Reading mutations in a minibinder for a winged helix-turn-helix protein

The target is a winged helix-turn-helix domain-containing protein from Alteromonadaceae, possibly just one domain of it, and the binder has 91 residues.

Target sequence: MKDDTTPNNGCNANPNKQDTSAATQRNQIIAFINKHQSANTPEIRRIGIMAPAPRIFELRQQGYKIEKVLERYTDEEGKTHSGVARYYFANNPPANLFDSEVIAA

Starting binder: SSLKEMKKFLKKLIKLIENNQIDKLLSIIKDVYKAIPIPKSDMIDSLSKIKNLNETNKKKLIELVFDIVYGDIPDEFFKSKKFKEIFKKLQ

In silico complex, binder last:
């Protein structure tokens, strides 16, 4: 209990996470998309990655073919957000990509 | 609405890319990410490593700024005083 309120040595959680934070985040995005076939920005933020766009750029630089569609997203307060990116690997698009929640770009 | 501001901002960022103004682009992106509630340490390092600009990398940078404007930045930010200050640097 006390440890979750105690600051660490300035690297937050631990030194290994800070040193590989971007690489860890890229691997987490890959794993999430492999498991769920896609990921939108709120889903990526929910796993602790607060700026998905640079991570997606880095993955594309590494050769990953990541496509996106824009969709409407309704948050837990009932607010609708338009233009939310949903990312997927081009060689394994999600089966429900043409769901009514996906907005053609 | 926010869509007008988002579209104007995106066009200005793309123009920086097309004009090979990468240092200015990175400065603007840094200012944006400092002004929204995200961890800043990893973001700045990752973007600061963008050094090479050819036609393929320009295309990837355009995709990046699109994803930043339409994906990472909250809608409300585009109506904020802070955004107006940042946008003024692009005039």
């Amino acid at each position: 209990m006390k440890d979750d309120t105690t600051p660490n040595n300035g690297c937050n959680a631990n030194p290994n996470k800070q040193d590989t934070s971007a690489a860890t985040q890229r691997n987490q995005i890959i794993a999430f998309i492999n498991k769920h076939q896609s990921a939108n920005t709120p889903e990526i933020r929910r796993i602790g990655i607060m700026a998905p766009a640079p991570r997606i750029f880095e993955l594309r630089q590494q050769g990953y073919k990541i496509e996106k569609v824009l969709e409407r997203y309704t948050d837990e307060e009932g607010k609708t957000h338009s233009g939310v990116a949903r990312y997927y690997f081009a060689n394994n698009p999600p089966a429900n990509l043409f769901d009514s929640e996906v907005i053609a770009a | 609405s926010s869509l007008k501001e988002m579209k104007k901002f995106l066009k200005k960022l793309i123009k920086l890319i097309e004009n090979n103004q990468i240092d200015k682009l990175l400065s603007i992106i840094k200012d944006v990410y400092k002004a929204i509630p995200i961890p800043k340490s990893d973001m700045i390092d990752s973007l600061s490593k963008i050094k090479n600009l050819n036609e393929t990398n320009k295309k990837k940078l355009i995709e990046l700024v699109f994803d930043i404007v339409y994906g990472d930045i909250p809608d409300e930010f585009f109506k904020s005083k802070k955004f107006k200050e940042i946008f003024k640097k692009l005039q």

The site spans the target's Met50 and Ala51 loop, a helix bearing Ala53, Pro54, Phe57 and Arg60, and strands bearing Lys68, Leu70 and Tyr87. All structures and binding effects here are computed, and none is measured. Each round mutates the parent sequence, the best binder so far.

1. Does p.Leu61Val + p.Tyr70Arg damage the interface? Prediction: yes, binding likely suffers. In the binder's fourth helix, Val61 gains a faint touch on target Phe57, while Arg70 gives up tyrosine's light contact with target Gly83. The binder shifts: its Asp42 gains hydrogen bonds, but its Phe66 and Asp67 lose packing against target Lys68 and Tyr87, respectively. Neither mutation can be blamed alone.

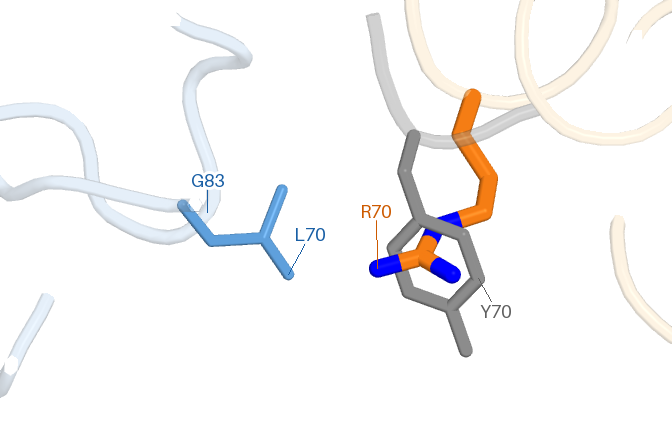
Binder p.Tyr70Arg near target Leu70 and Gly83, with the old side chain gray, the new one orange and target residues blue. Each close-up shows one of several predicted models, with close polar atoms joined by dashes; the description keeps to bonds found in a majority of the models.

2. Rate p.Phe66Ser: helps, hurts or neutral? Prediction: it hurts badly. Binder Phe66, in helix 4, lies against target Lys68 and Leu70, and with serine no reliable binding arrangement emerges. A small polar group probably cannot cover the leucine and the lysine's hydrocarbon stem as the ring does.

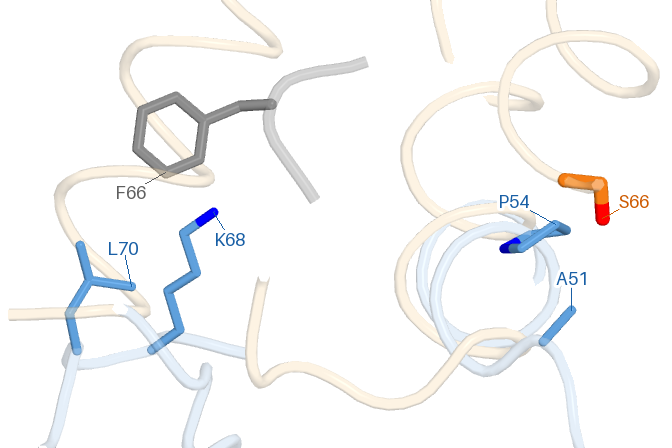
Binder p.Phe66Ser, overlaid on the parent's pose, with target Ala51, Pro54, Lys68 and Leu70.

3. How does p.Glu76Asp affect affinity for the target? Prediction: affinity falls sharply. Binder Glu76, in helix 5, has no lasting target contact, yet shortening it by one carbon leaves the binder's placement uncertain. The contacts do not explain this, though aspartate is generally less favorable in helices.

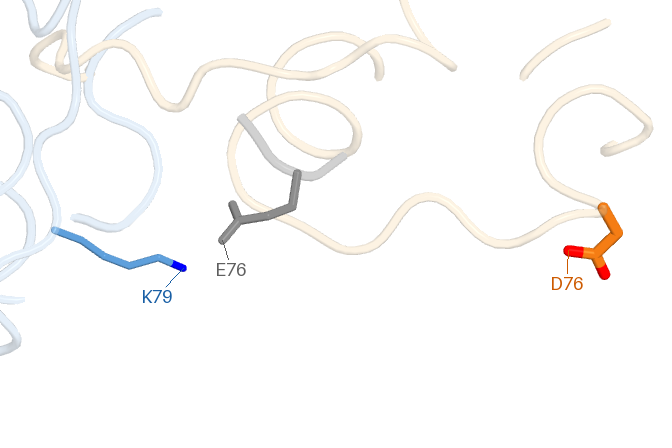
Binder p.Glu76Asp, overlaid on the parent's pose, with target Lys79.

4. Is binding better after p.Tyr33Ala, or not? Prediction: it is much worse. Binder Tyr33, in helix 2, only grazes target Ala53, but the alanine variant cannot be placed with confidence. So light a contact suggests that the lost bulk matters mainly within the binder.

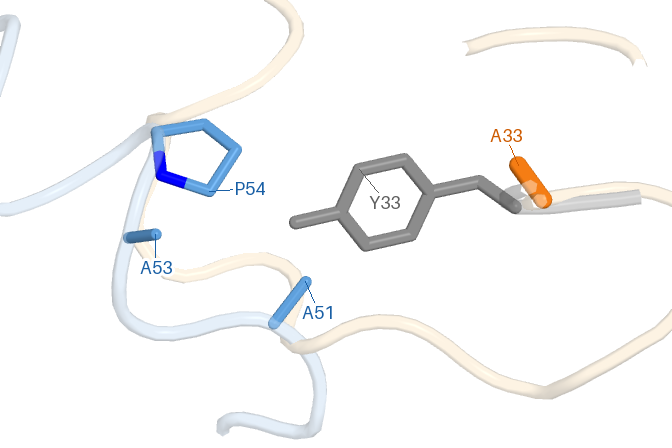
Binder p.Tyr33Ala, overlaid on the parent's pose, with target Ala51, Ala53 and Pro54.

5. Does p.Tyr33Met harm the interface? Prediction: no, it likely benefits binding. Methionine drops the faint contact with target Ala53, while binder Asp42 now rests against target Pro54. Taken with alanine, this suggests that position 33 needs a sizeable side chain to support the binder, though not necessarily a ring. Met33 joins the parent sequence.

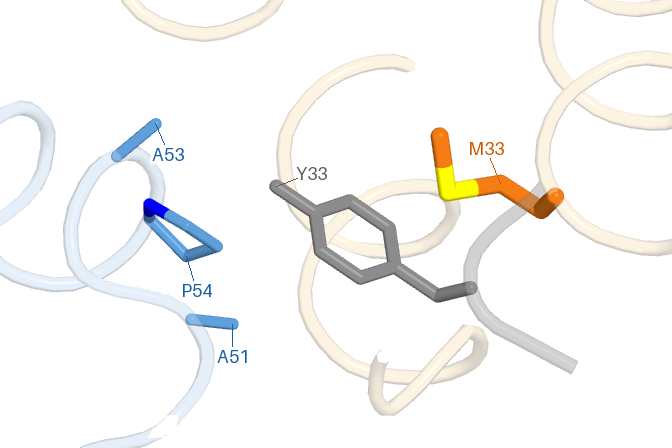
Binder p.Tyr33Met near target Ala51, Ala53 and Pro54.

6. Is p.Leu64Ile helpful, harmful or neutral? Prediction: harmful. From helix 4, binder Leu64 touches both Ala53 and Phe57 of the target, whereas isoleucine keeps only Phe57. The two are equally large, so branching next to the backbone probably fits this hydrophobic patch less well.

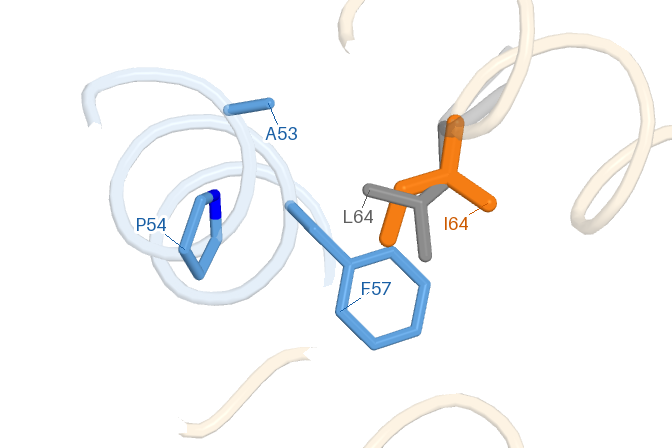
Binder p.Leu64Ile beside target Ala53, Pro54 and Phe57.

7. Evaluate the effect of p.Asp67Glu + p.Tyr70Leu on affinity. Prediction: a large decrease. Binder Glu67 keeps aspartate's salt bridges to target Arg60 and Lys68 and its hydrogen bond to Tyr87, but loses packing against Lys68. Binder Tyr70, which in this parent lies against target Leu70, Gly83 and Ala105, becomes a leucine that merely brushes the strands. Despite new contacts elsewhere, binder Leu3 and Asp42 also lose packing. A looser fit may be responsible, but the two mutations are not separated.

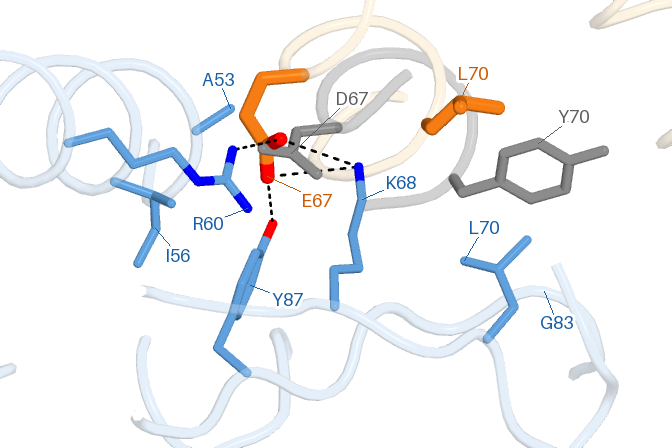
Binder p.Asp67Glu + p.Tyr70Leu with target residues including Arg60, Lys68, Leu70, Gly83 and Tyr87.

8. Does binding improve with p.Pro39Met? Prediction: no, it is far worse. Binder Pro39 sits in a loop against target Met50, and methionine yields no dependable model of the complex. Proline's rigidity may hold this loop in a shape that meets the target.

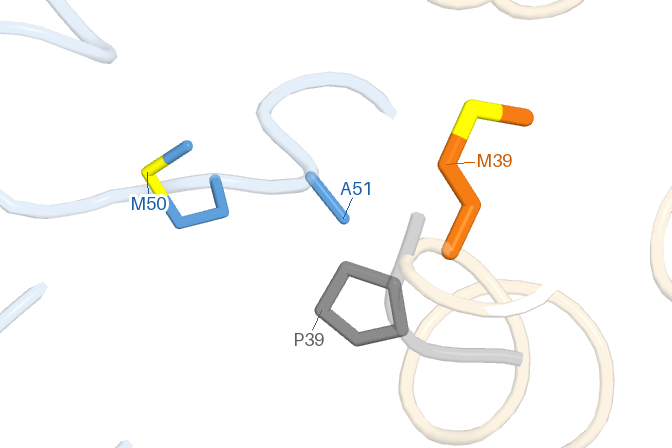
Binder p.Pro39Met, overlaid on the parent's pose, with target Met50 and Ala51.

9. Would p.Leu64Phe + p.Tyr70Phe damage the interface? Prediction: no, binding likely improves. Binder Phe64 keeps target Ala53 and Phe57 and adds Pro54. Binder Phe70 stays against target Leu70 and Gly83, loses Ala105 and gains a backbone-to-backbone hydrogen bond with Ala85. Both rings plausibly suit these nonpolar surfaces, though this round cannot divide the credit. Both enter the parent sequence.

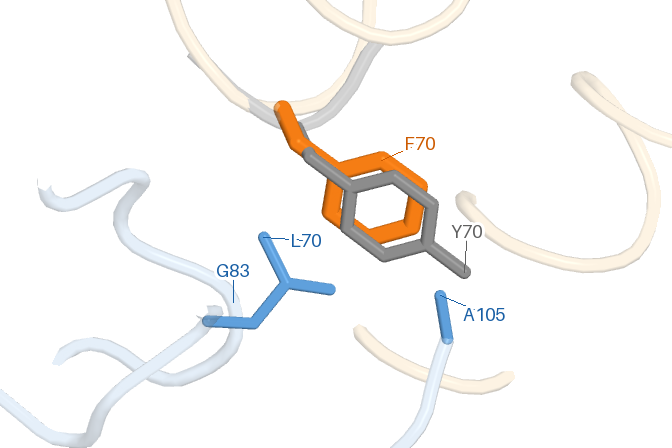
Binder p.Tyr70Phe with target Leu70, Gly83 and Ala105.

10. Rate p.Asp72Val: helps, hurts or neutral? Prediction: it hurts greatly. Binder Asp72, in helix 4, nestles against target Ala51, Pro52 and Ala53, hydrogen-bonds to the Ala53 backbone and uses its own backbone to bond with target Arg45. With valine, the binder finds no convincing position. Aspartate probably caps the exposed backbone NH at the start of the target helix, which a hydrocarbon side chain cannot do.

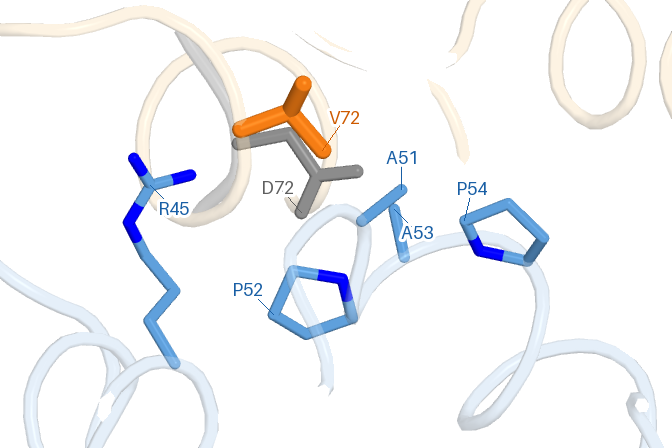
Binder p.Asp72Val with target Arg45, Ala51, Pro52, Ala53 and Pro54.

11. What does p.Phe64Ile do to affinity? Prediction: affinity drops steeply. Of the ring's target partners, Ala53, Pro54 and Phe57, isoleucine retains only Phe57, and binder Ser46, Asp67 and Asp72 each lose a packing contact. As in round 6, isoleucine's shape seems unable to span the patch.

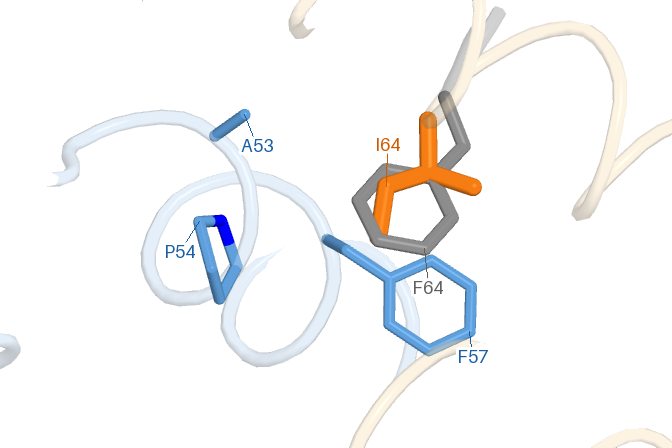
Binder p.Phe64Ile beside target Ala53, Pro54 and Phe57.

12. Is binding better after p.Ile44Lys, or not? Prediction: better, yes. Neither residue at this helix 3 position holds a target contact, so the effect appears indirect. Binder Asp45 gains a salt bridge to target Arg55, Ser1 a hydrogen bond to target Ser82, and Asp42 contact with target Ala51, while binder Met43, Ser46 and Asp72 lose some packing. Helix 3 may settle differently. Lys44 is carried forward.

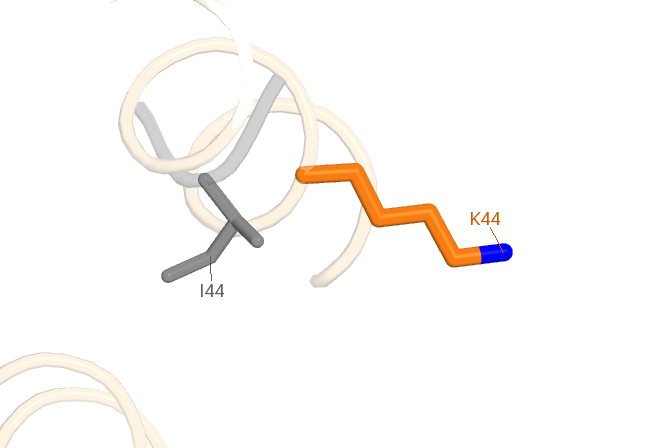
Binder p.Ile44Lys, with the old binder overlaid on the new pose and no target residue near enough to draw.

13. Does p.Asp72Thr weaken the interface? Prediction: yes, binding likely suffers severely. Threonine only skims target Arg45 and His81, losing aspartate's hydrogen bonds to Arg45 and Ala53 and its packing against Ala51 and Ala53. The binder's new links to target Ser82 and Arg55 vanish too. Both threonine and valine are uncharged and branch near the backbone, suggesting that aspartate's charge, shape or both matter.

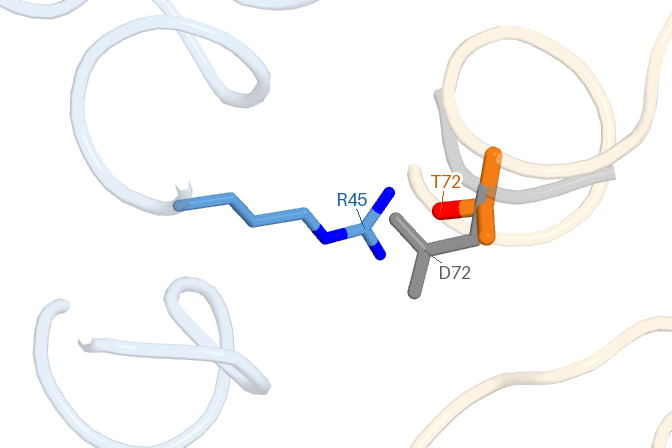
Binder p.Asp72Thr near target Arg45, with the old binder overlaid on the new pose.

14. Does p.Lys49Phe help, hurt or do neither? Prediction: it is about neutral. In helix 3, both binder residues lie against target Pro54, Phe57 and Glu58. Phenylalanine gives up a salt bridge to Glu58 but also removes a positive charge close to target Arg55, and these effects may cancel. The parent keeps Lys49.

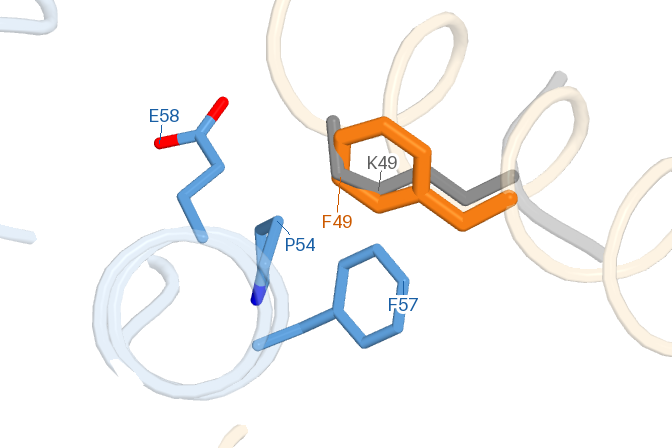
Binder p.Lys49Phe with target Pro54, Phe57 and Glu58.

15. Evaluate the effect of p.Glu63Trp on affinity. Prediction: affinity decreases greatly. Binder Glu63, in helix 4, leans on target Arg60, and so does tryptophan, so the contacts leave the loss unexplained. A slender acid may simply suit this positively charged area better than a bulky ring.

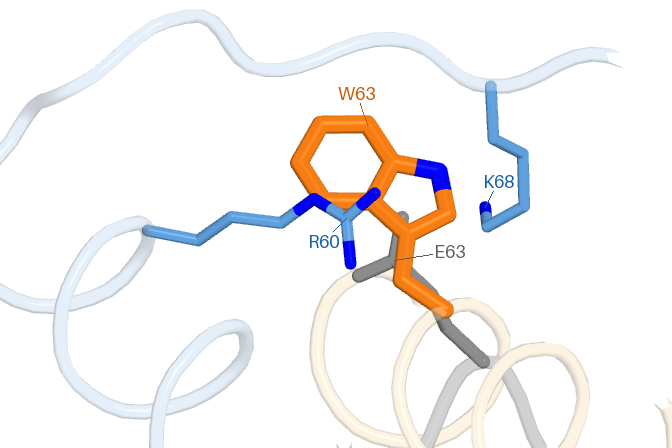
Binder p.Glu63Trp near target Arg60 and Lys68.

16. Is binding any better with p.Asp42Glu? Prediction: no, it is much worse. Binder Asp42, in helix 3, touches target Ala51 and forms a salt bridge with Arg55. Glutamate keeps the first contact but loses the bridge, and binder Glu63 slips off target Arg60. The extra carbon probably misplaces the charge.

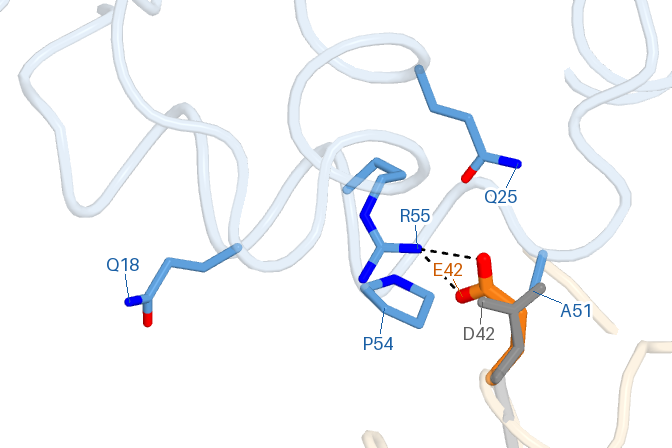
Binder p.Asp42Glu with target Gln18, Gln25, Ala51, Pro54 and Arg55.

17. Would p.Pro74Glu damage the interface? Prediction: no, binding likely holds about steady. In a binder loop, proline's glancing contact with target Arg45 becomes a salt bridge, and binder Glu76 gains another with target Lys79. Water competes for exposed charges, which may explain why these add little. The parent keeps Pro74.

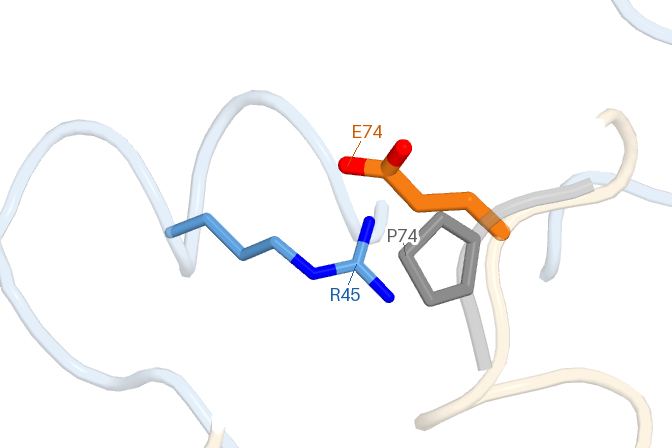
Binder p.Pro74Glu near target Arg45.

18. Rate p.Phe64Leu: helps, hurts or neutral? Prediction: roughly neutral. Binder Leu64 loses target Pro54 but, unlike isoleucine, keeps Ala53 as well as Phe57, which seems sufficient. This hints that Phe70 supplied much of the gain in round 9, although the parent has since acquired Lys44. Phe64 stays.

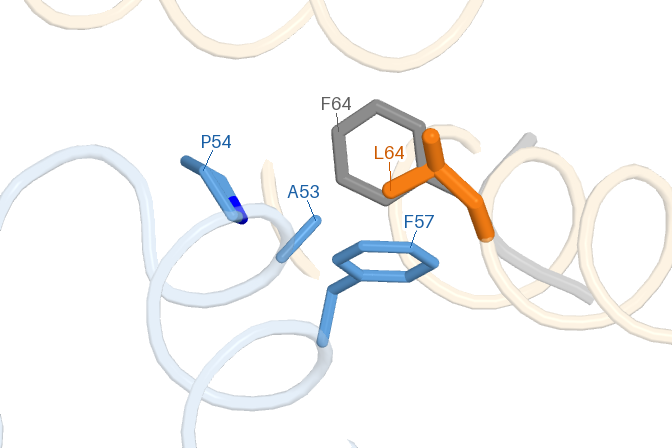
Binder p.Phe64Leu beside target Ala53, Pro54 and Phe57.

19. How does p.Ser1Thr affect affinity? Prediction: there is no discernible effect. At the binder's N-terminus, serine's hydrogen bond to target Ser82 gives way to a packing contact with the same residue. A chain end is probably mobile enough to accept either. The parent keeps Ser1.

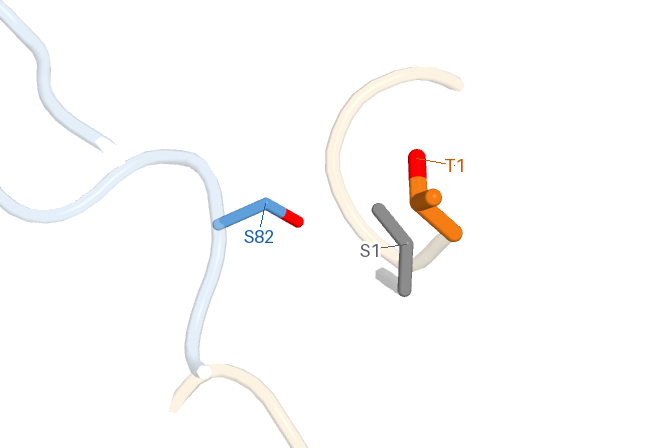
Binder p.Ser1Thr near target Ser82.

The best design is the one from round 12, carrying p.Tyr33Met + p.Ile44Lys + p.Leu64Phe + p.Tyr70Phe. Its modelled interface is confident, and it is predicted to bind far better than the starting binder.

Final binder: SSLKEMKKFLKKLIKLIENNQIDKLLSIIKDVMKAIPIPKSDMKDSLSKIKNLNETNKKKLIEFVFDIVFGDIPDEFFKSKKFKEIFKKLQ

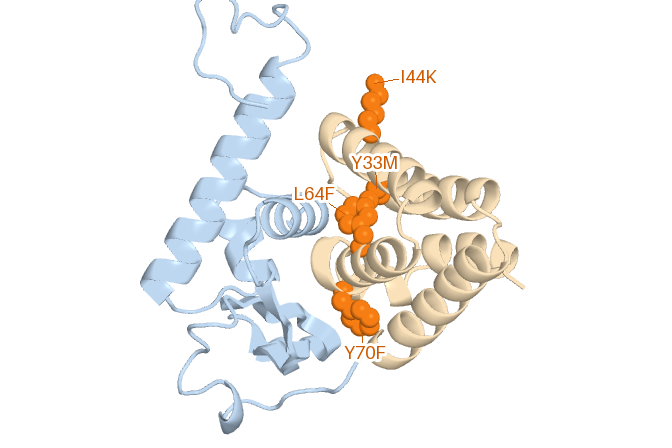
The final complex, with the target pale blue, the binder pale orange and side chains that differ from the start as orange spheres.

Against this target, the predictions favor a fourth binder helix that combines hydrophobic packing with well-placed acids. They favor phenylalanine or leucine at binder position 64, reaching both target Ala53 and Phe57, and phenylalanine at 66 and 70, covering the strands around target Leu70. Binder Asp72 suits the start of the target's Ala53 helix, and Asp42 suits target Arg55. Binder Asp67 bridges target Arg60 and Lys68, though it is never mutated alone.

Around this core, the predictions favor keeping binder Pro39, Glu63 and Glu76, and using Met33 and Lys44, which seem to act indirectly. Binder positions 1, 49 and 74 tolerate the substitutions tried. The changes to avoid in the binder are isoleucine at 64, valine or threonine at 72, small side chains at 33 or 66, tryptophan at 63, and swaps between aspartate and glutamate at 42 or 76, where keeping the charge is not enough to preserve predicted binding.